The target was the hydrogenase expression/formation protein of Helicobacter suis.

Target sequence: MCLAIPSKVIALKDNVAILETMGVQREASLDLMEEEVKVGDFVLLHIGFVVSKIDTADALESLKLYAQMIANMGDDA

Starting antibody Fv, numbered sequentially along each chain: VH: QVKLQQSGAEFVKAGASVKLSCKTSGYSFSLLVLHWVKQSPGQGLEWIGEIIIYFDETNYNQKFKGKATLTVDKSSSTAYMHLNSLTSEDSAVYYCTSPTLLEPSWGQGTTVTVSS VL: DIELTQSPLSLPVSLGDQASISCTSSQSLLDDNGQSQLHWYLQKPGQSPKLLIYTVSYRASGVPDRFSGSGSGTDFTLKISRVEAADLGIYFCSQTLQKPYTFGGGTKLEIK

Co-folded model of the target and the binder:
């Protein structure tokens, strides 16, 4: 089972979205989506495409866990 | 993380115009969404607007339409805010900011002082 | 426009005290995904505002756990469990539910 990091939609126009993944912005296509995507949604990204929406509460908790994991790796120093 | 370096203090007469700059580094400029915020004396904060660089799209607070114009120069990775027809009400600190979920960046602010 | 009202405007404390700051919105800040788009900033003297809490209760990078946020809809609270000198400054709530984005009037946390 592979856990993907959620991306937040920060802007969109036509079928292009600007996403933020752990503080890094990137562009991706919405061409594969059947479901409407809005600014503020969390999504999964696969090789330049948005492939699904994620429940927002689940996404926020996942990002909180990733942030904690990164902080704990620094504790060993 | 993007770094935002703003231009220096401006001391201008009422009726004049000023163009404030916000130079970015440390990230791809075309992917940024930049916001401008006014902080009035007494610490009040007002959102002026944003520019979505990838789409060349601006959105303004209605209060600042006609007062502020947001532009970018992609070749220098610099955002600009032009303020026209200055009055004492425009005396404030102006910030550019790149709001991200975990690590938002704020410029250091540019103080504009308008004299009558 | 969505108005945000903070209380109190000035909050004098001793170091080590608990502090509590209120933010009330003129309309609900719940978005279509069930999250309230309410955020907290701290502006220390001579500095730019810095994000403290996003989406009601999530601490920004590097923010210690003595800061906590709560609330939903229209009423929100920021709590500081043990105030330190580094916590002094002006706290602002802000909303990003709809444009124009707006800020509360600020709460100055200061030593009595």
């Amino acid at each position: 089972m592979c856990l993907a990091i959620p991306s937040k939609v920060i802007a969109l126009k036509d079928n292009v979205a600007i996403l933020e993944t752990m503080g890094v912005q990137r562009e991706a296509s919405l061409d594969l989506m059947e479901e409407e995507v809005k600014v503020g949604d969390f999504v999964l990204l696969h090789i330049g495409f948005v492939v699904s929406k994620i429940d927002t509460a689940d996404a926020l908790e996942s990002l909180k866990l990733y942030a904690q994991m990164i902080a704990n790796m620094g504790d060993d120093a | 993380q993007v770094k935002l370096q703003q231009s220096g203090a401006e001391f201008v007469k009422a009726g004049a115009s000023v163009k404030l700059s916000c130079k970015t580094s440390g990230y791809s400029f075309s992917l940024l969404v930049l916001h401008w915020v006014k902080q009035s004396p007494g610490q009040g904060l007002e959102w002026i607007g944003e520019i979505i660089i990838y789409f060349d799209e601006t959105n303004y607070n209605q209060k600042f339409k006609g007062k502020a114009t947001l532009t970018v120069d992609k070749s220098s990775s610099t955002a600009y805010m032009h303020l026209n027809s200055l009055t004492s009400e425009d005396s404030a600190v102006y910030y550019c900011t790149s709001p991200t979920l975990l690590e938002p960046s704020w410029g250091q602010g540019t103080t504009v002082t308008v004299s009558s | 426009d969505i108005e945000l009202t903070q209380s109190p405007l000035s909050l004098p404390v001793s170091l080590g005290d608990q502090a509590s700051i209120s933010c009330t919105s003129s309309q609900s800040l719940l978005d279509d995904n069930g999250q309230s788009q309410l955020h907290w900033y701290l502006q220390k003297p001579g500095q730019s505002p810095k994000l403290l809490i996003y989406t009601v209760s999530y601490r920004a990078s590097g923010v210690p756990d003595r800061f906590s946020g709560s609330g939903s809809g229209t009423d929100f609270t920021l709590k500081i469990s043990r105030v330190e000198a580094a916590d002094l400054g002006i706290y602002f709530c802000s909303q990003t539910l709809q444009k124009p984005y707006t800020f509360g009037g600020g709460t100055k946390l200061e030593i009595k």

All structures and binding outcomes described here were computed, not measured.

## Mutant 1

The light-chain Q35->S mutant was predicted to bind about as well as the starting design, which remained the baseline. Glutamine had rested against target T56 and L60, whereas serine only grazed T56. Light-chain N33 also lost its packing against T56, but light-chain T55 came to lie against L60, perhaps compensating.

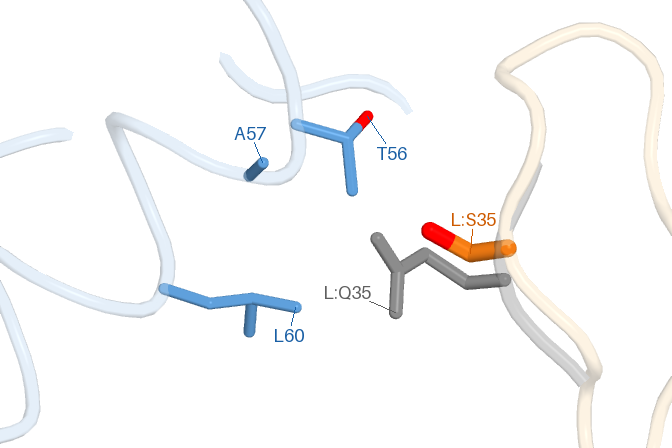
Light-chain Q35->S beside target T56, A57 and L60, with the old side chain gray, the new one orange and target residues blue. Dashes in these pictures mark polar contacts in a single prediction; only those that persist from model to model count as bonds in the text.

## Mutant 2

Heavy-chain Y54->A/light-chain D32->S loosened the modelled hold on the target. Alanine still met target I18 but no longer reached E27, and serine gave up the salt bridge to target K38. Either loss could have accounted for the decline.

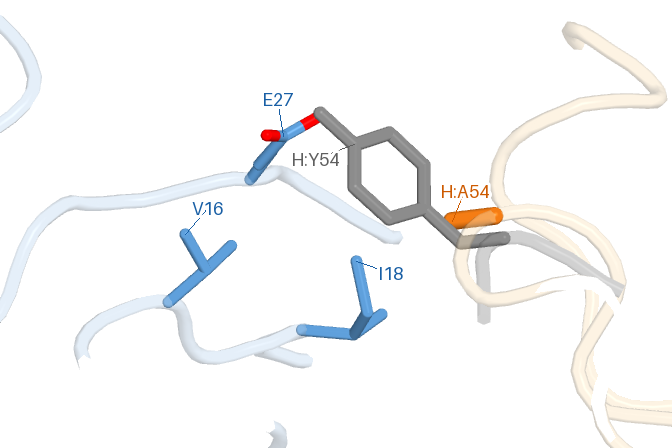
Heavy-chain Y54->A near target V16, I18 and E27.

## Mutant 3

Heavy-chain E103->Y was expected to outperform the baseline and was carried forward. Glutamate had made no stable contact, whereas tyrosine lay against M22 and G23 in a target loop. An aromatic ring plausibly suited the nonpolar methionine and exposed glycine backbone, outweighing the contacts lost between heavy-chain Y27 and target Q25 and between heavy-chain L31 and target E27.

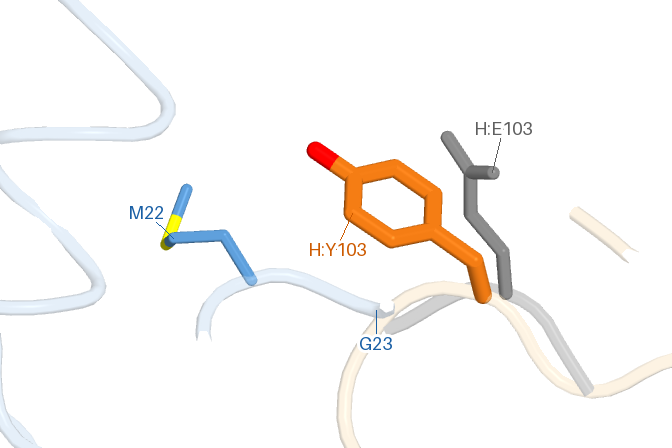
Heavy-chain E103->Y beside target M22 and G23.

## Mutant 4

With heavy-chain Y103->K/light-chain Y58->S, the binder ranked far below the baseline in predicted binding. Lysine lost the contact with target M22 and G23. Serine only brushed target L60, where tyrosine had covered L60, E61 and K64 and hydrogen-bonded to E61. Hydrogen bonds to target E20 and T56 also disappeared, suggesting that removing both rings unsettled the wider interface.

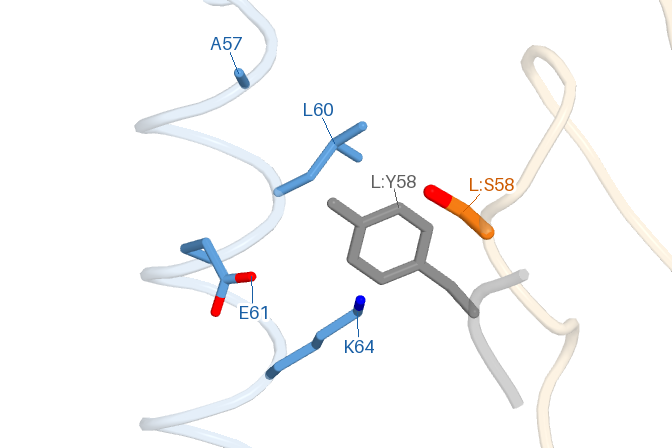
Light-chain Y58->S near target A57, L60, E61 and K64.

## Mutant 5

Heavy-chain F55->L/light-chain T55->S was predicted to leave the antibody much less able to bind. Phenylalanine had spanned target strand residues A11, L12, K13, V16 and I18, while threonine had scarcely reached target L60. Losing the ring seemed the likelier cause, but the mutant could not be placed reliably, so its contacts offered no confirmation.

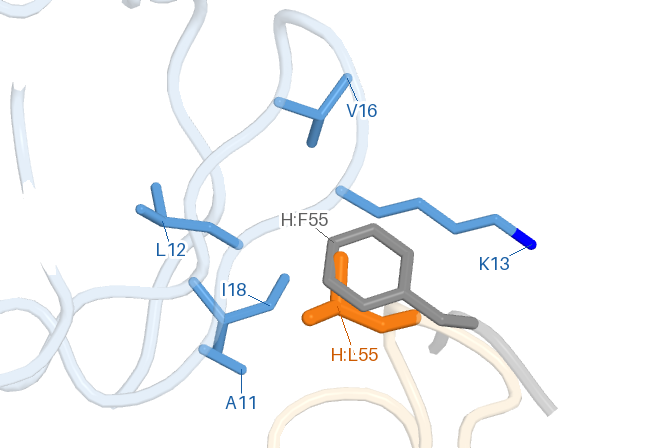
Heavy-chain F55->L laid onto the earlier design's pose, with target A11, L12, K13, V16 and I18.

## Mutant 6

Judged against the baseline, light-chain N33->V had a looser computed hold. Valine preserved the packing against target T56 but could not form asparagine's hydrogen bonds to target D41 and T56. The position therefore appeared to need a polar group as well as a steric fit.

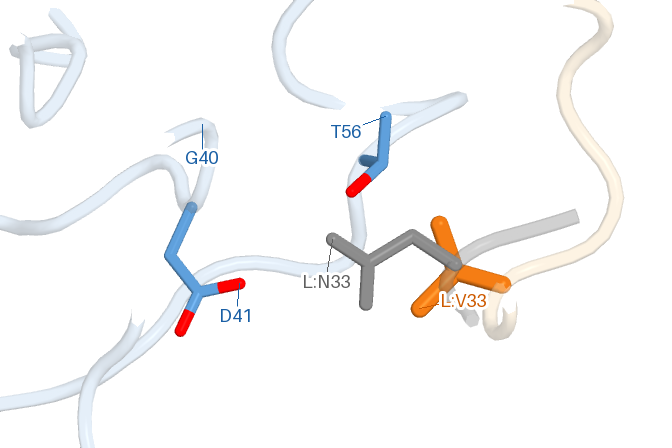
Light-chain N33->V beside target G40, D41 and T56.

## Mutant 7

Heavy-chain Y54->N/light-chain Y58->H was expected to fall far behind the baseline. Asparagine stayed against target I18 and traded packing against E27 for a hydrogen bond. Histidine retained target L60 but lost E61 and K64, and light-chain Q35 withdrew from L60. The new bond apparently could not replace the surface covered by the two tyrosines.

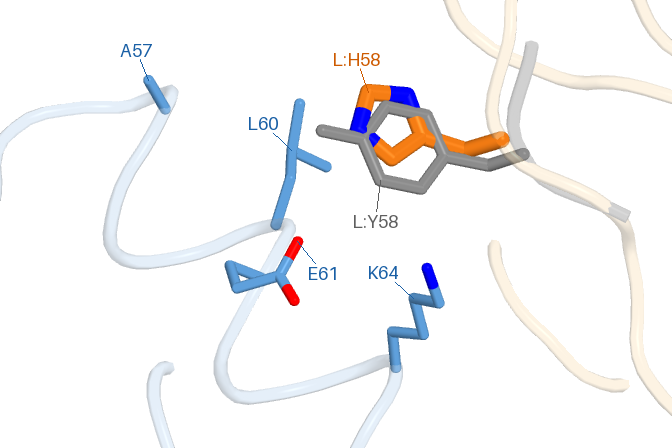
Light-chain Y58->H near target A57, L60, E61 and K64.

## Mutant 8

With heavy-chain Y27->Q/Y103->F, predicted binding stayed level with the baseline, which was kept. Glutamine exchanged packing against target V24 for a hydrogen bond to the G23 backbone. Phenylalanine covered target M22 and G23 as tyrosine had, suggesting that the ring mattered more there than the hydroxyl.

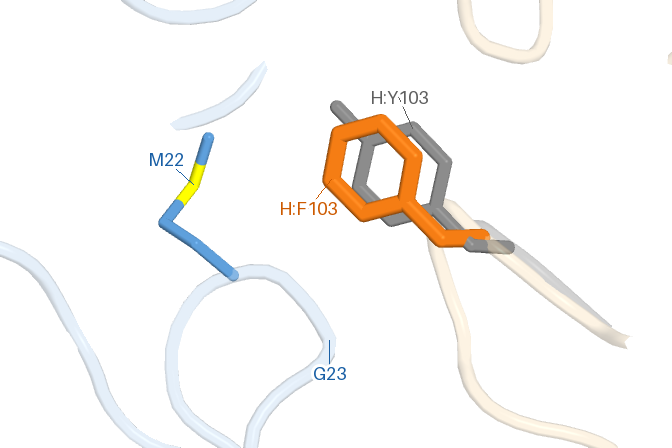
Heavy-chain Y103->F beside target M22 and G23.

## Mutant 9

Heavy-chain V33->F/F55->W was predicted to weaken binding. The new phenylalanine extended valine's contact with target I10 to include A11 and I18, and tryptophan met the same target residues as its predecessor. However, heavy-chain I52 lost target A11 and heavy-chain L101 lost target K8. Two enlarged side chains may have crowded the same patch.

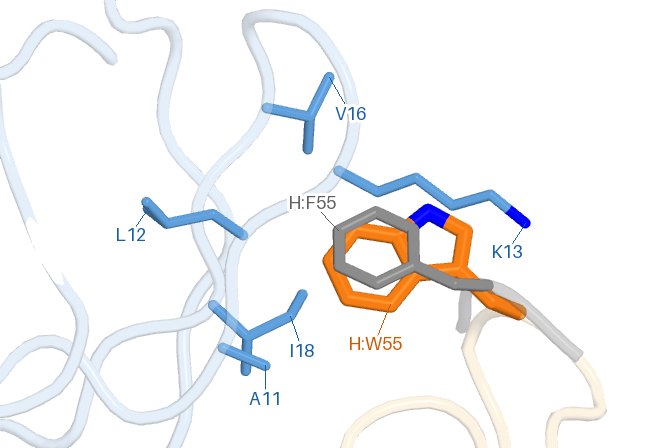
Heavy-chain F55->W with target A11, L12, K13, V16 and I18.

## Mutant 10

Light-chain Y58->Q gave a looser modelled grip than the baseline. Glutamine only skimmed target L60 and K64 and lost the hydrogen bond to E61, although heavy-chain Y27 regained bonds to target Q25. This single substitution suggested that the target helix favored tyrosine's combination of a broad ring and a polar tip.

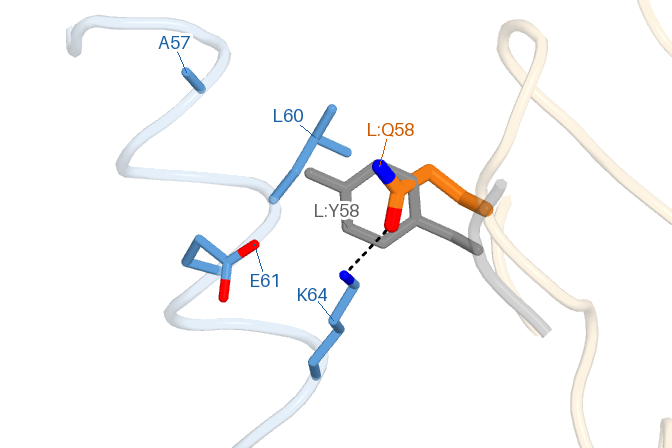
Light-chain Y58->Q near target A57, L60, E61 and K64.

## Mutant 11

Heavy-chain F55->Q/L101->P was expected to trail the baseline by a wide margin. Phenylalanine had covered the target strands around A11 and I18, while leucine had met target K8 and F42 and bonded through its backbone to E20. No dependable pose emerged to explain the result, although glutamine's polarity and proline's lack of an amide hydrogen were both plausible liabilities.

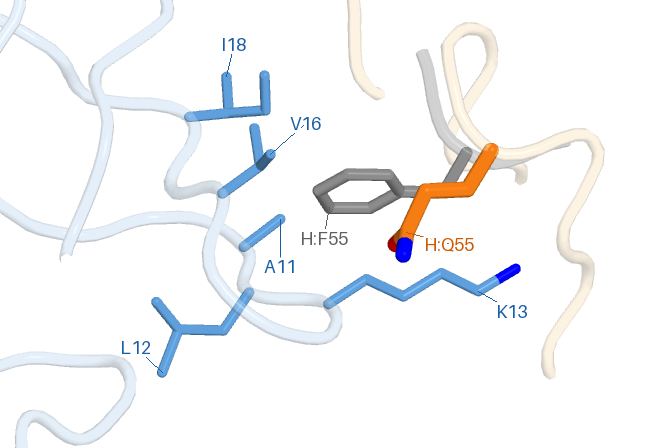
Heavy-chain F55->Q laid onto the earlier design's pose, with target A11, L12, K13, V16 and I18.

## Mutant 12

With heavy-chain V33->I/Y103->P, computed binding ranked far below the baseline. Isoleucine touched target I10 as valine had, but proline abandoned target M22 and G23. Heavy-chain T100 and L101 also lost their contacts with target E20. Proline may have distorted CDR-H3, although its effect was not isolated.

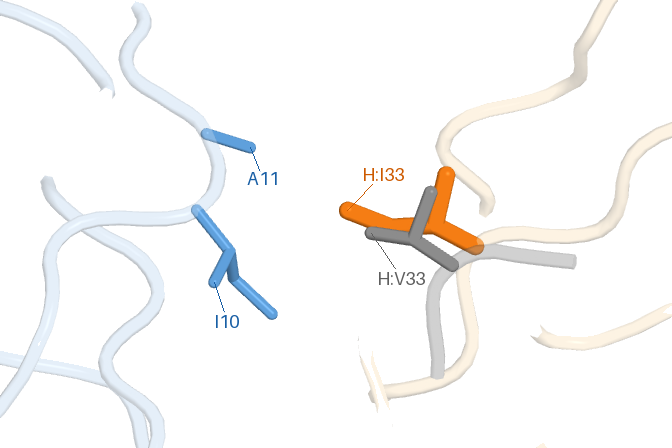
Heavy-chain V33->I beside target I10 and A11.

## Mutant 13

Heavy-chain Y27->S/L31->N was predicted to improve binding and became the baseline. Serine relinquished tyrosine's contact with target V24, and asparagine kept target R26 but not Q25. The gains appeared elsewhere: the heavy-chain V33 backbone and heavy-chain S98 both hydrogen-bonded to target Q25, and heavy-chain Y54 reached target V16. Less bulky, more polar side chains may have let CDR-H1 settle better against the strand, but neither substitution could be credited alone.

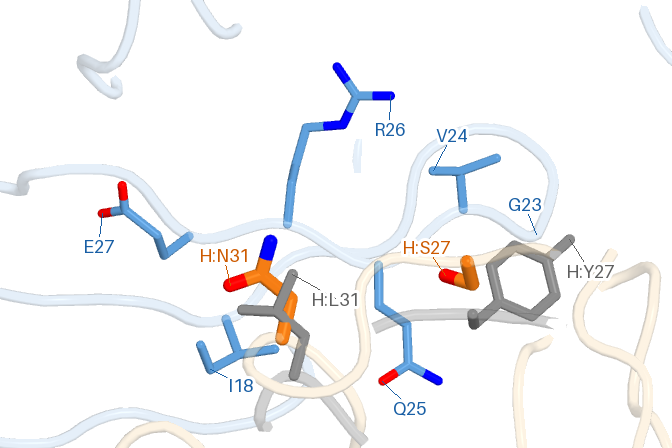
Heavy-chain Y27->S/L31->N with target I18 and G23 through E27.

## Mutant 14

The modelled hold of heavy-chain L102->I was neither firmer nor looser, and leucine was retained. Isoleucine remained against target M22 but lost target L63, which suggested that the latter contact contributed little.

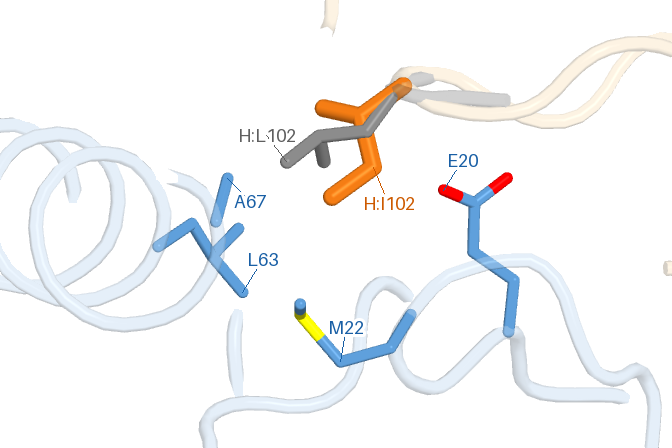
Heavy-chain L102->I near target E20, M22, L63 and A67.

## Mutant 15

Heavy-chain P99->M/T100->N was expected to come out ahead of the baseline, and both substitutions were adopted. Proline had only grazed target E20, and methionine made no lasting contact. Threonine's packing against target E20, G23 and Q25 gave way to a hydrogen bond from the asparagine backbone to target K8. The heavy-chain L102 backbone gained a bond to E20, while heavy-chain S98 lost its bond to Q25. Because both new bonds used the binder's main chain, the benefit probably arose from a repositioned CDR-H3.

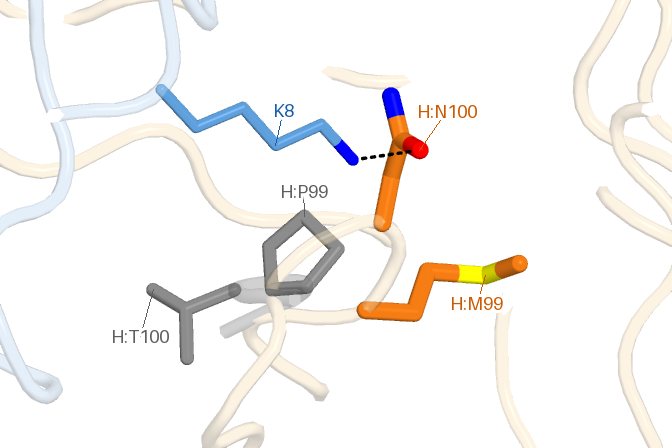
Heavy-chain P99->M/T100->N near target K8, with the old binder laid onto the new pose.

## Mutant 16

With light-chain Y58->E, the binder ranked below the baseline in predicted affinity. Glutamate formed a salt bridge with target K64 but surrendered the packing against L60 and K64 and the hydrogen bond to E61. The heavy-chain V33 bond to target Q25 also vanished. An ion pair seemed a poor exchange for the ring, particularly near the like-charged target E61.

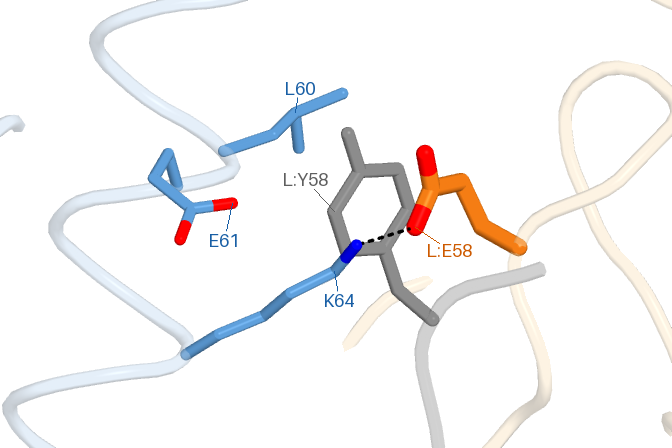
Light-chain Y58->E beside target L60, E61 and K64.

## Mutant 17

Heavy-chain L32->H/F55->Y was predicted to impair binding severely. Leucine had lain against target Q25, and phenylalanine across the strands bearing target A11, V16 and I18. Both replacements added polarity at packing sites, which may have been costly, but the pose was too uncertain to reveal new contacts or separate the two effects.

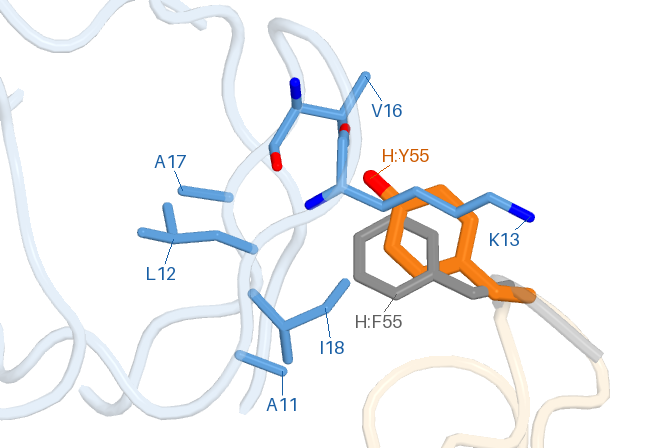
Heavy-chain F55->Y laid onto the earlier design's pose, with target A11 through K13 and V16 through I18.

## Mutant 18

Against the baseline, heavy-chain L101->W/light-chain N33->Y had a far looser computed hold. Tryptophan kept leucine's contacts with target I10, E20 and Q25. Tyrosine hydrogen-bonded to target D41 and K53 but lost T56. Heavy-chain V33 also lost its bond to target Q25, and light-chain Q35 left target L60. The added bulk may have displaced the binder, though the contacts did not fully explain so large a decline.

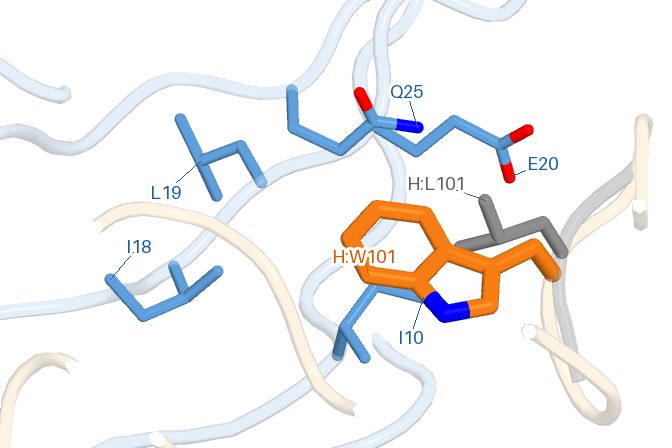
Heavy-chain L101->W with target I10, I18, L19, E20 and Q25.

## The final design and the target's preferences

The best design was mutant 15, which carried heavy-chain Y27->S/L31->N/P99->M/T100->N/E103->Y and an unchanged light chain. It was predicted to bind far better than the starting antibody, with a confidently modelled interface.

Final sequence: VH: QVKLQQSGAEFVKAGASVKLSCKTSGSSFSNLVLHWVKQSPGQGLEWIGEIIIYFDETNYNQKFKGKATLTVDKSSSTAYMHLNSLTSEDSAVYYCTSMNLLYPSWGQGTTVTVSS VL: DIELTQSPLSLPVSLGDQASISCTSSQSLLDDNGQSQLHWYLQKPGQSPKLLIYTVSYRASGVPDRFSGSGSGTDFTLKISRVEAADLGIYFCSQTLQKPYTFGGGTKLEIK

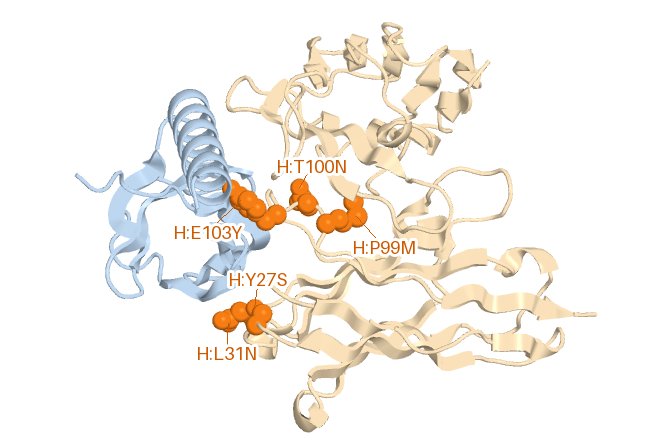
The final complex, with the target pale blue, the binder pale orange and side chains that differ from the start shown as orange spheres.

The predictions favored three aromatic anchors: heavy-chain F55 on the target strands around A11, V16 and I18, heavy-chain Y103 on target M22 and G23, and light-chain Y58 on the helix bearing target L60, E61 and K64. Phenylalanine also appeared acceptable at heavy-chain 103. Heavy-chain Y54 extended the packing across the strands, and aliphatic residues at heavy-chain 33 and 101 covered target I10.

Around these anchors, the favored polar contacts joined light-chain N33 to target D41 and T56 and, less certainly, light-chain D32 to target K38. Small polar residues at heavy-chain 27 and 31, and the heavy-chain M99/N100 pair, accompanied hydrogen bonds from the binder's backbone to target Q25, K8 and E20. Light-chain 35 and heavy-chain 102 each tolerated a conservative change.

The predictions disfavored replacing light-chain Y58, even with a salt-bridge partner, or removing the polar group of light-chain N33. Every mutant that altered heavy-chain Y54 or F55, enlarged heavy-chain V33 or L101, or introduced proline into CDR-H3 also fared worse, although those substitutions were only examined in pairs.